Side-chain substitutions in a minibinder against kinase-associated lipoprotein B

How can a helical protein grip a surface made mostly of loops, where charged groups, histidines, exposed backbone and nonpolar side chains lie close together? Each polar group buried there gives up water and needs a partner in return. This is the problem posed by a site on kinase-associated lipoprotein B from Brevibacillus, the target of an 86-residue minibinder. All structures and binding effects described here come from computation, not measurement.

Target sequence: MSERSLQLGDIVTVRHRTGEYISEIIELTPSKALVKTLAVLTHPTQGDLHNLYETNVPLFHQRKAMAFLEKVYVPTAVLQPYSGEGVPSYPDSLQQALQKLEEQLRERGDEYANLALHQLTQLREEYFS

Starting binder: GREFVRRFARSIVRYKLDLQDDPAELRNFVDNLRRNIGTIARRAGGNVPAVMREIEAHLRFVEENRFTPEQGRAVERRYFRRIAAA

Folding the sequences together gives this model.
Amino acid sequence: MSERSLQLGDIVTVRHRTGEYISEIIELTPSKALVKTLAVLTHPTQGDLHNLYETNVPLFHQRKAMAFLEKVYVPTAVLQPYSGEGVPSYPDSLQQALQKLEEQLRERGDEYANLALHQLTQLREEYFS
Amino acid sequence: GREFVRRFARSIVRYKLDLQDDPAELRNFVDNLRRNIGTIARRAGGNVPAVMREIEAHLRFVEENRFTPEQGRAVERRYFRRIAAA
């Protein structure tokens, strides 16, 4: 059972389209919330959102993390209060999340992982150049 | 080839119906297609510049409009025919 003391301005964690973020609540209803991205905890998976971990797809998608301050509507039920002592800077969080995903893919070591790592190499250049 | 074009046209509409209320993910999806338009056109076969123009027209339509599932099926058939004929 999630805690239901959420209110506007609260800092939450939220999973959205295989990524996970620290976000601020800027609109809140019983069924949905608008959240604004402050940091990246988990970088989105690469590839086809409807066929996770598959290589035989019409296009192997490069999938960017939500940008700093980018907003998205999510179901209120998926919000979790953020209990950390601070919110990491967006650039540091993005770098850490990207590195973690790259390490996981290198350990996986299959054809999917190679395609995904190729996408992350291009994204790293875009994020930090 | 022709089978790739069929899968491609269907995939775009499926993604549009899933993502049309998620502007960030729709933008990410469309950006992927634009970045890879040459590769997609070569896989489609036919006249590459003409196929690229049809794909871009399809992407613009996806960005500018909302679809019901029924409308999506009509859009899928239209762009399959146009890309396949290019």

Each trial makes one substitution in the reference, meaning the best binder so far, and is compared with it. The starting binder is the first reference.

Problem 1. Arg14, in the binder's first helix, rests against target His50. What does Arg14 to Tyr do to the predicted strength of the complex?

Solution. It weakens the modelled complex, and Arg14 stays. The variant cannot be placed reliably on the target, so its contacts are unknown. Possibly a rigid ring fits beside His50 less well than flexible arginine.

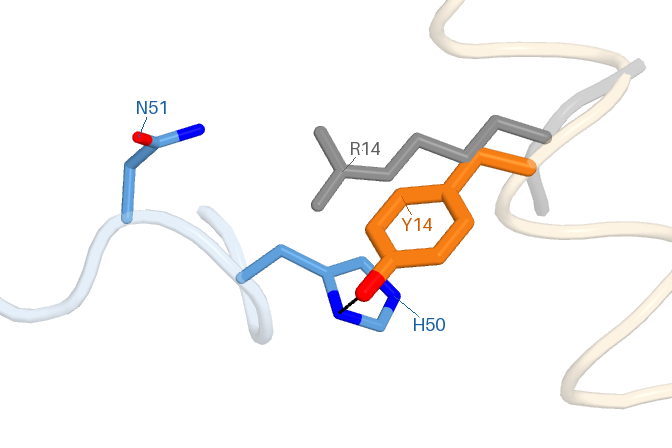
Arg14 to Tyr near target His50 and Asn51, with the old side chain gray, the new one orange and target residues blue. Each close-up shows one of several predicted models, with close polar atoms joined by dashes; the discussion ignores those that don't recur across predictions.

Problem 2. Binder Asn32, in helix 2, lies against target His61 and Gln62 and hydrogen-bonds to the Gln62 backbone. Should we expect Asn32 to Asp to boost binding?

Solution. Yes, a boost is predicted, and Asp32 enters the reference. It keeps those contacts and adds a hydrogen bond to His61. Elsewhere, binder Ser11, Asn28 and Phe29 gain contact with target Pro58, Lys64 and Leu59, respectively, while binder Arg27 loses its salt bridge to target Glu70. A negative charge with no added bulk may suit the neighboring histidine.

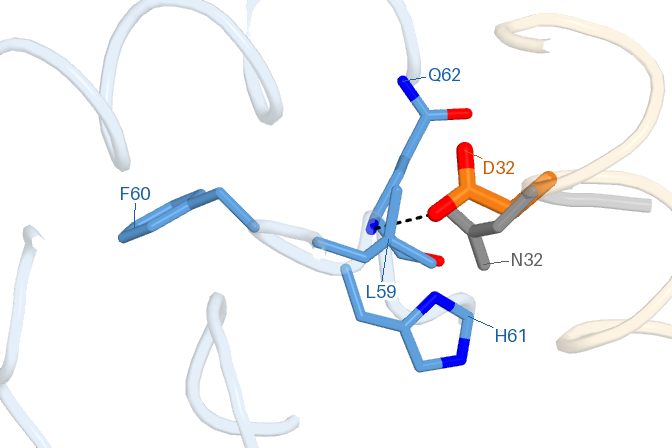
Asn32 to Asp, with target Leu59, Phe60, His61 and Gln62.

Problem 3. Binder Arg7, in helix 1, hydrogen-bonds to the backbone of target Asn56 and leans on Pro58. Claim: Arg7 to Glu gives a better predicted binder than the reference. Agree or disagree?

Solution. Disagree; it is computed to be about equal, and Arg7 is kept. Glu7 loses the hydrogen bond and only grazes Pro58, which suggests that the arginine's contacts contribute little on balance.

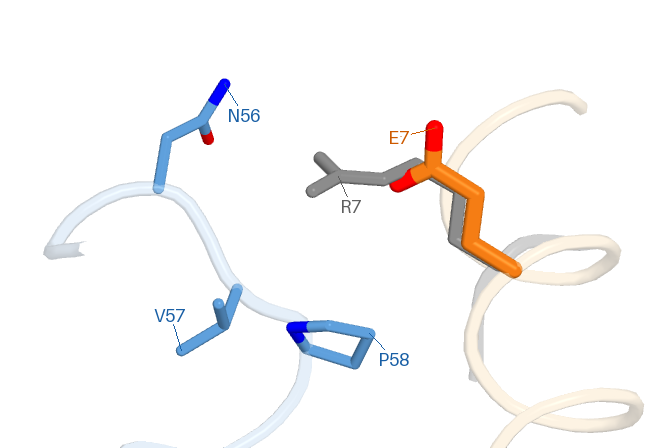
Arg7 to Glu, with target Asn56, Val57 and Pro58.

Problem 4. Binder Asn36, in helix 2, sits against target Leu59. Classify the predicted effect of Asn36 to Arg as affinity-enhancing, affinity-reducing or neutral.

Solution. Affinity-reducing in the model, so Asn36 remains. Arg36 still meets Leu59 and adds a hydrogen bond to the backbone of target Phe60, but binder Ser11 loses its packing against target Pro58. Accommodating the long, charged side chain may cost more than the new bond returns.

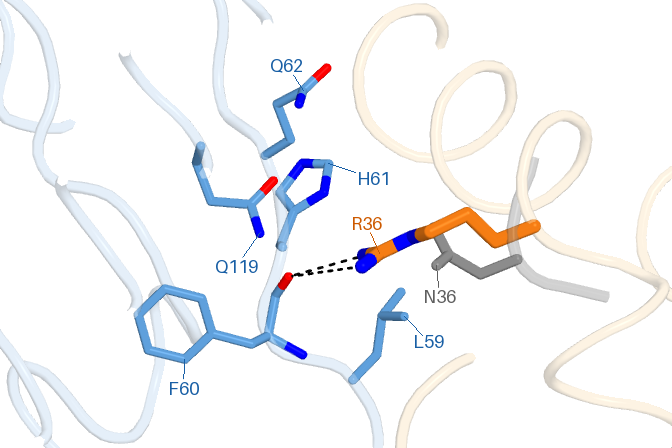
Asn36 to Arg, with target Leu59 through Gln62 and Gln119.

Problem 5. Binder His58, in helix 3, makes no lasting contact with the target. If the reference acquires His58 to Leu, which way is binding expected to move?

Solution. Downward, by prediction, and His58 stays. The leucine does not engage the target either, yet the interface shifts. Binder Ser11 and Arg43 lose contacts with target Pro58, and binder Asp22 approaches the like-charged target Glu70, although binder Arg14 gains a hydrogen bond to target His50. The effect is probably indirect, perhaps through the packing of the binder's helices.

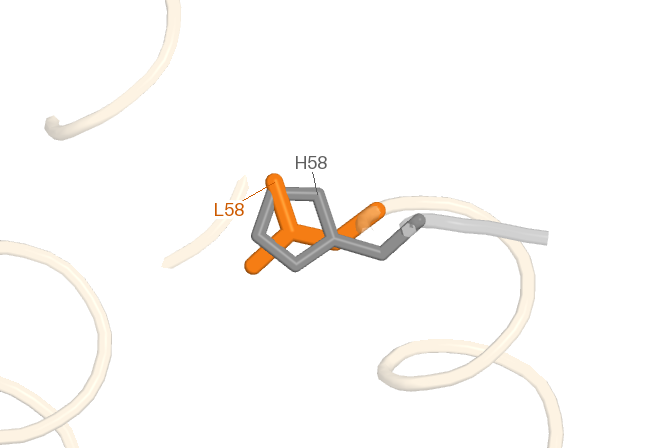
His58 to Leu in the binder, with no target residue near enough to draw.

Problem 6. Binder Asp32 touches target His61 and Gln62, hydrogen-bonding to the histidine and to the Gln62 backbone. What does Asp32 to Glu do to the modelled strength of the complex?

Solution. It is predicted to weaken it, so Asp32 is retained. Glu32 keeps the hydrogen bonds and reaches target Leu59. Binder Glu25 picks up bonds to target His16 and Arg17 as binder Asp22 and Asp18 lose their respective ones, and binder Ser11 slips off target Pro58. Since the charge is unchanged, the extra methylene probably displaces neighboring contacts.

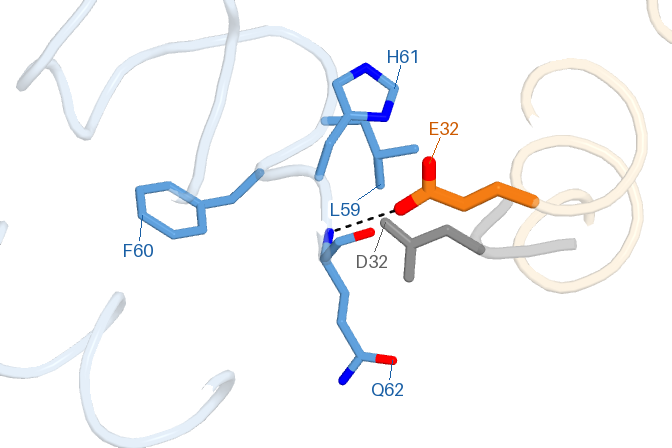
Asp32 to Glu, with target Leu59 through Gln62.

Problem 7. Binder Asn28, in helix 2, lies against target Lys64. Should we expect Asn28 to Gly to boost binding?

Solution. No, expect a large decline; Asn28 stays. No trustworthy bound structure emerges. Glycine offers Lys64 no side chain and tends to destabilize helices, and either effect could contribute.

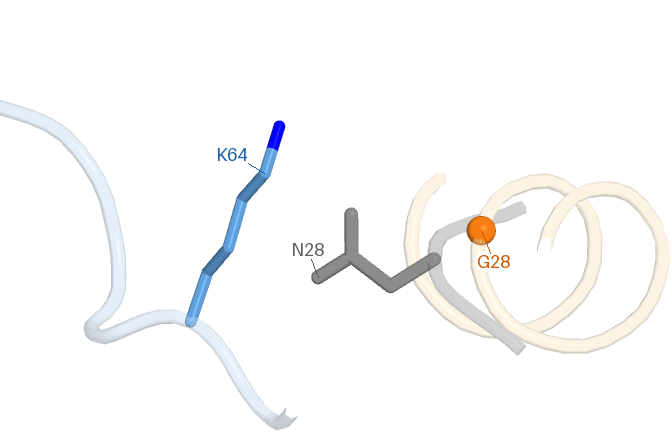
Asn28 to Gly, with target Lys64.

Problem 8. Binder Phe80, in helix 4, has no persistent target contact. Claim: Phe80 to Tyr gives a better predicted binder than the reference. Agree or disagree?

Solution. Disagree; predicted binding is about equal, and Phe80 remains. Tyr80 also stays out of the interface, so its added hydroxyl presumably matters little.

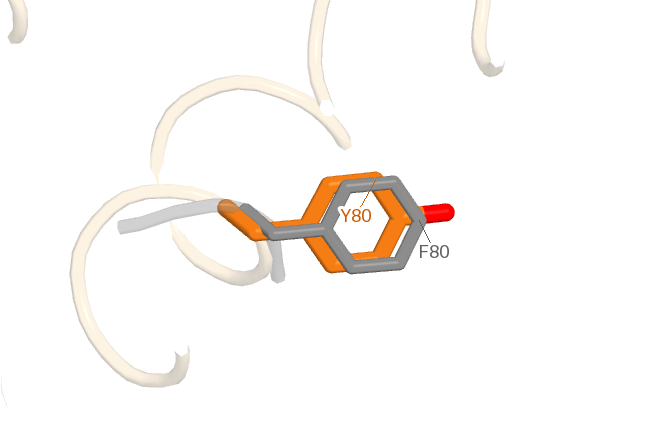
Phe80 to Tyr, with no target residue near enough to draw.

Problem 9. Binder Ile40, in helix 2, makes no consistent contact with the target. Is Ile40 to Leu predicted to be affinity-enhancing, affinity-reducing or neutral?

Solution. Affinity-enhancing, as computed, and Leu40 joins Asp32 in the reference. The leucine just brushes target Pro58, which is too little to explain the gain.

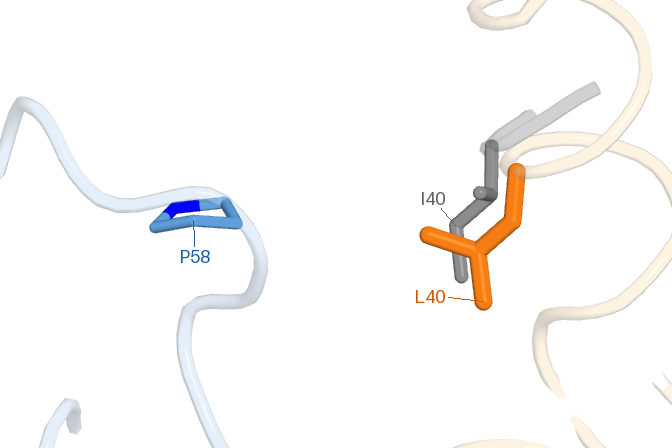
Ile40 to Leu, with target Pro58.

Problem 10. Binder Leu40 now lightly touches target Pro58. If the reference acquires Leu40 to Val, which way does predicted binding move?

Solution. Probably nowhere; the prediction stays about flat, and Leu40 is kept. Val40 has no steady hold on the target, so touching Pro58 from this position appears dispensable.

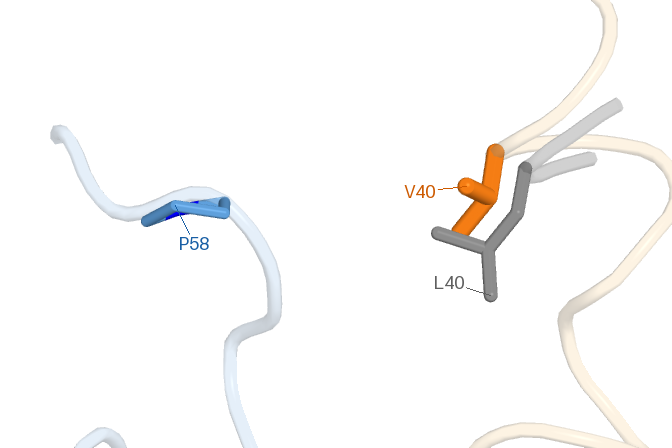
Leu40 to Val, with target Pro58.

Problem 11. Start again from binder Leu40 and its faint contact with target Pro58. What does Leu40 to Met do to the computed strength of the complex?

Solution. Nothing notable is predicted, and Leu40 stays. Met40 skims target Leu59 instead. This peripheral position seems to accept several nonpolar shapes, though the contacts do not show why isoleucine does less well.

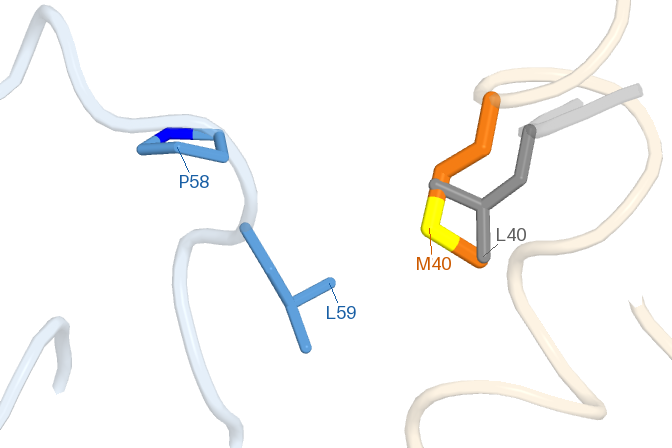
Leu40 to Met, with target Pro58 and Leu59.

Problem 12. Binder Asp32 rests on target His61 and Gln62, bonding to His61 and the Gln62 backbone. With Leu40 in place, should we expect Asp32 to Asn to boost binding?

Solution. No, expect a decline; Asp32 remains. Asn32 makes the same contacts here, including the hydrogen bond to His61. Aspartate's advantage therefore probably comes from its charge rather than from the mere presence of that bond.

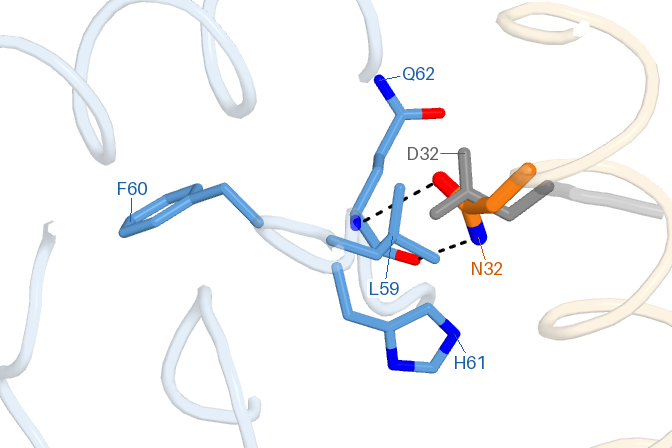
Asp32 to Asn, with target Leu59 through Gln62.

Problem 13. Binder Glu25, in helix 2, lies along target Arg17 and forms a salt bridge with target Arg63. Claim: Glu25 to Asp gives a better predicted binder than the reference. Agree or disagree?

Solution. Disagree; it is predicted to bind worse, and Glu25 stays. Asp25 gives up Arg63, hydrogen-bonds to target His16 and forms a salt bridge with Arg17, while binder Asp18 loses its own bridge to that arginine. Asp25 also sits near negatively charged target Glu70. The shorter acid apparently falls short of Arg63 and competes for a partner already in use.

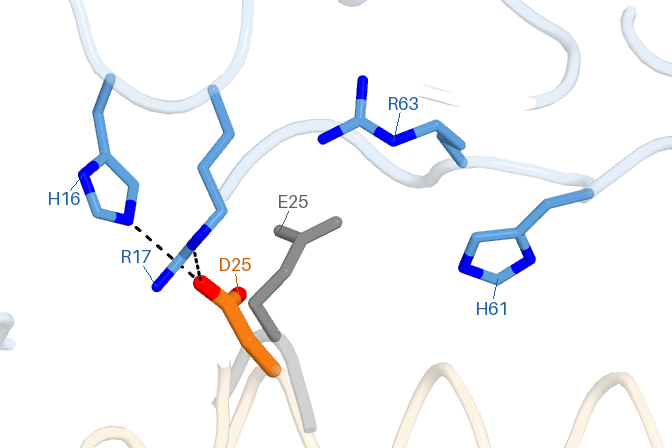
Glu25 to Asp, with target His16, Arg17, His61 and Arg63.

Problem 14. Binder Asn28 contacts target Lys64 from helix 2. Classify the predicted effect of Asn28 to Tyr as affinity-enhancing, affinity-reducing or neutral.

Solution. Strongly affinity-reducing in the model, so Asn28 is kept. The bound arrangement is too uncertain to read contacts from. As glycine also fares badly, the position may need a modestly sized polar side chain.

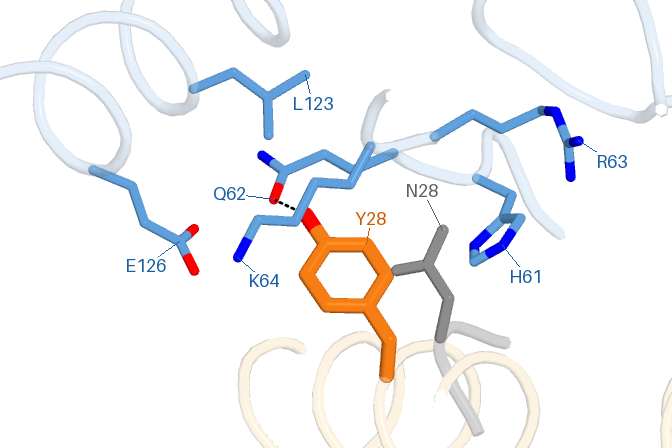
Asn28 to Tyr, with target His61 through Lys64, Leu123 and Glu126.

Problem 15. Binder Asp32 meets target His61 and Gln62 through packing and hydrogen bonds. If the reference acquires Asp32 to Gln, which way is binding expected to move?

Solution. Sharply downward, by prediction, and Asp32 stays. The variant has no dependable placement on the target. Glutamine combines the extra length of glutamate with the neutrality of asparagine, and the two penalties plausibly add up.

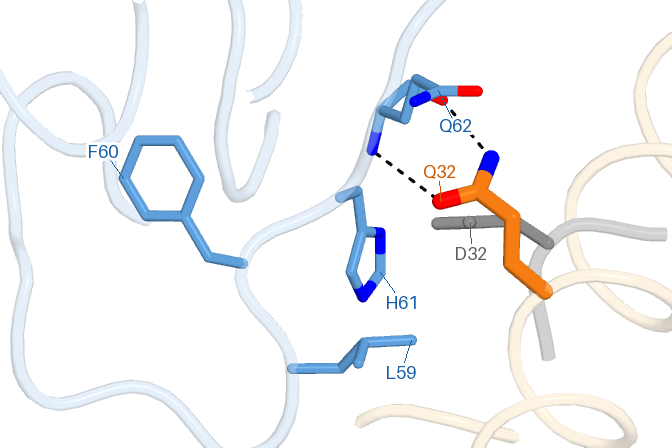
Asp32 to Gln, with target Leu59 through Gln62.

Problem 16. Binder Tyr15, in helix 1, nestles against target Asp48, Leu49 and His50, hydrogen-bonding to Asp48 and the Leu49 backbone. What does Tyr15 to Phe do to the predicted strength of the complex?

Solution. It weakens the modelled complex, so Tyr15 remains. Phe15 still touches Asp48 and His50, but the hydrogen bonds vanish. Binder Asp18 also loses its hydrogen bond to target His50, and binder Ala24 and Asn28 part from target Glu70 and Lys64, respectively. The hydroxyl likely anchors the ring to this loop and helps seat the binder.

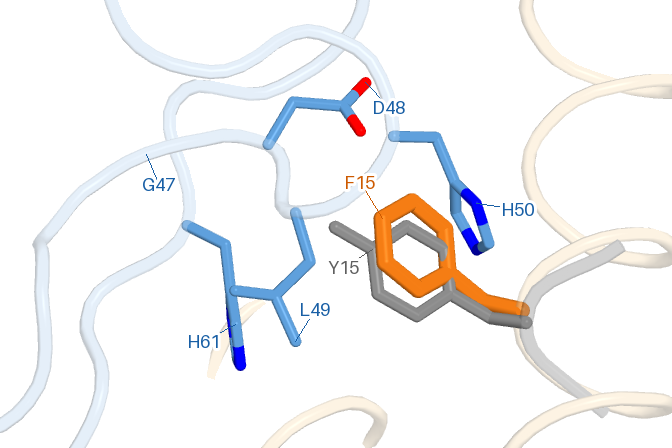
Tyr15 to Phe, with target Gly47 through His50 and His61.

Problem 17. Binder Ser11, in helix 1, makes only glancing contact with target Pro58. Should we expect Ser11 to Gln to boost binding?

Solution. Yes, a large boost is predicted, and Gln11 enters the reference. It packs against target Pro58 and Leu59 and hydrogen-bonds to the Leu59 backbone. Binder Arg7, Tyr15 and Asp32 gain packing with target Asn56, His61 and Leu59, respectively, while binder Ala24 leaves target Glu70. Glutamine seems to span a gap that serine cannot, laying its methylenes on the nonpolar patch and pairing its amide with exposed backbone.

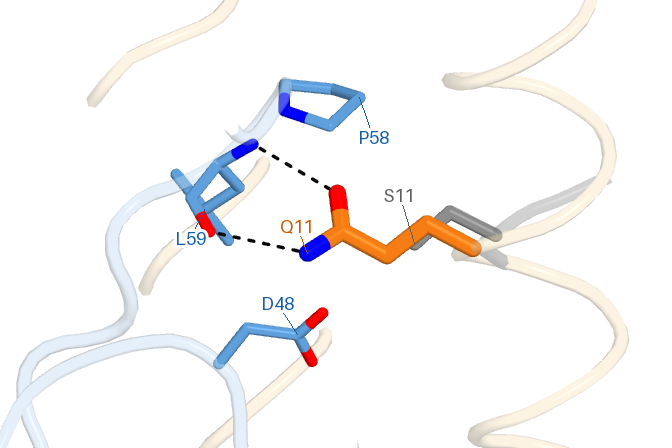
Ser11 to Gln, with target Asp48, Pro58 and Leu59.

The best design overall carries Ser11 to Gln, Asn32 to Asp and Ile40 to Leu. It is predicted to bind far better than the starting binder, and its interface is modelled with confidence.

Final binder: GREFVRRFARQIVRYKLDLQDDPAELRNFVDDLRRNIGTLARRAGGNVPAVMREIEAHLRFVEENRFTPEQGRAVERRYFRRIAAA

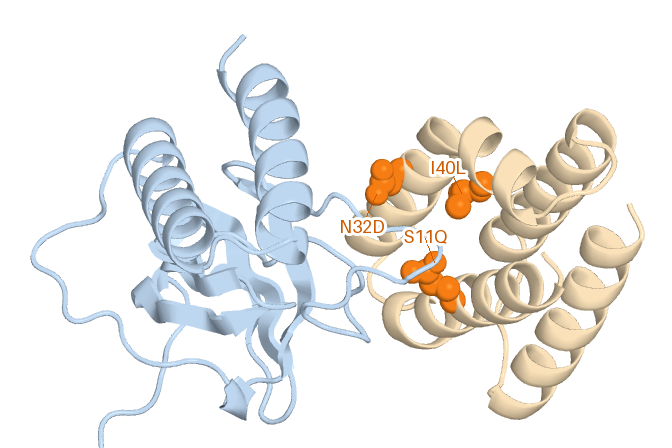
The final complex, with the target pale blue, the binder pale orange and the side chains that differ from the start as orange spheres.

The predictions favor a binder whose first two helices surround target Pro58 and Leu59 with nonpolar groups, including binder Phe4, Phe8, Phe29 and Leu33, while polar side chains of suitable length pair with the loops. On helix 1, they favor glutamine at 11 to reach the target backbone, arginine over tyrosine at 14, and tyrosine at 15 with its hydroxyl for target Asp48 and Leu49. On helix 2, they favor the longer acid, glutamate, at 25 for target Arg63, the shorter acid, aspartate, at 32 for target His61, and compact asparagines at 28 and 36. Leucine, valine and methionine serve about equally at binder position 40, and positions 7 and 80 tolerate the substitutions tried.

The same predictions argue against shortening the binder's acid at 25, lengthening or neutralizing the one at 32, removing the hydroxyl at 15, and placing glycine or tyrosine at 28 or arginine at 36. They also disfavor leucine in place of binder His58, even though it lies outside the interface.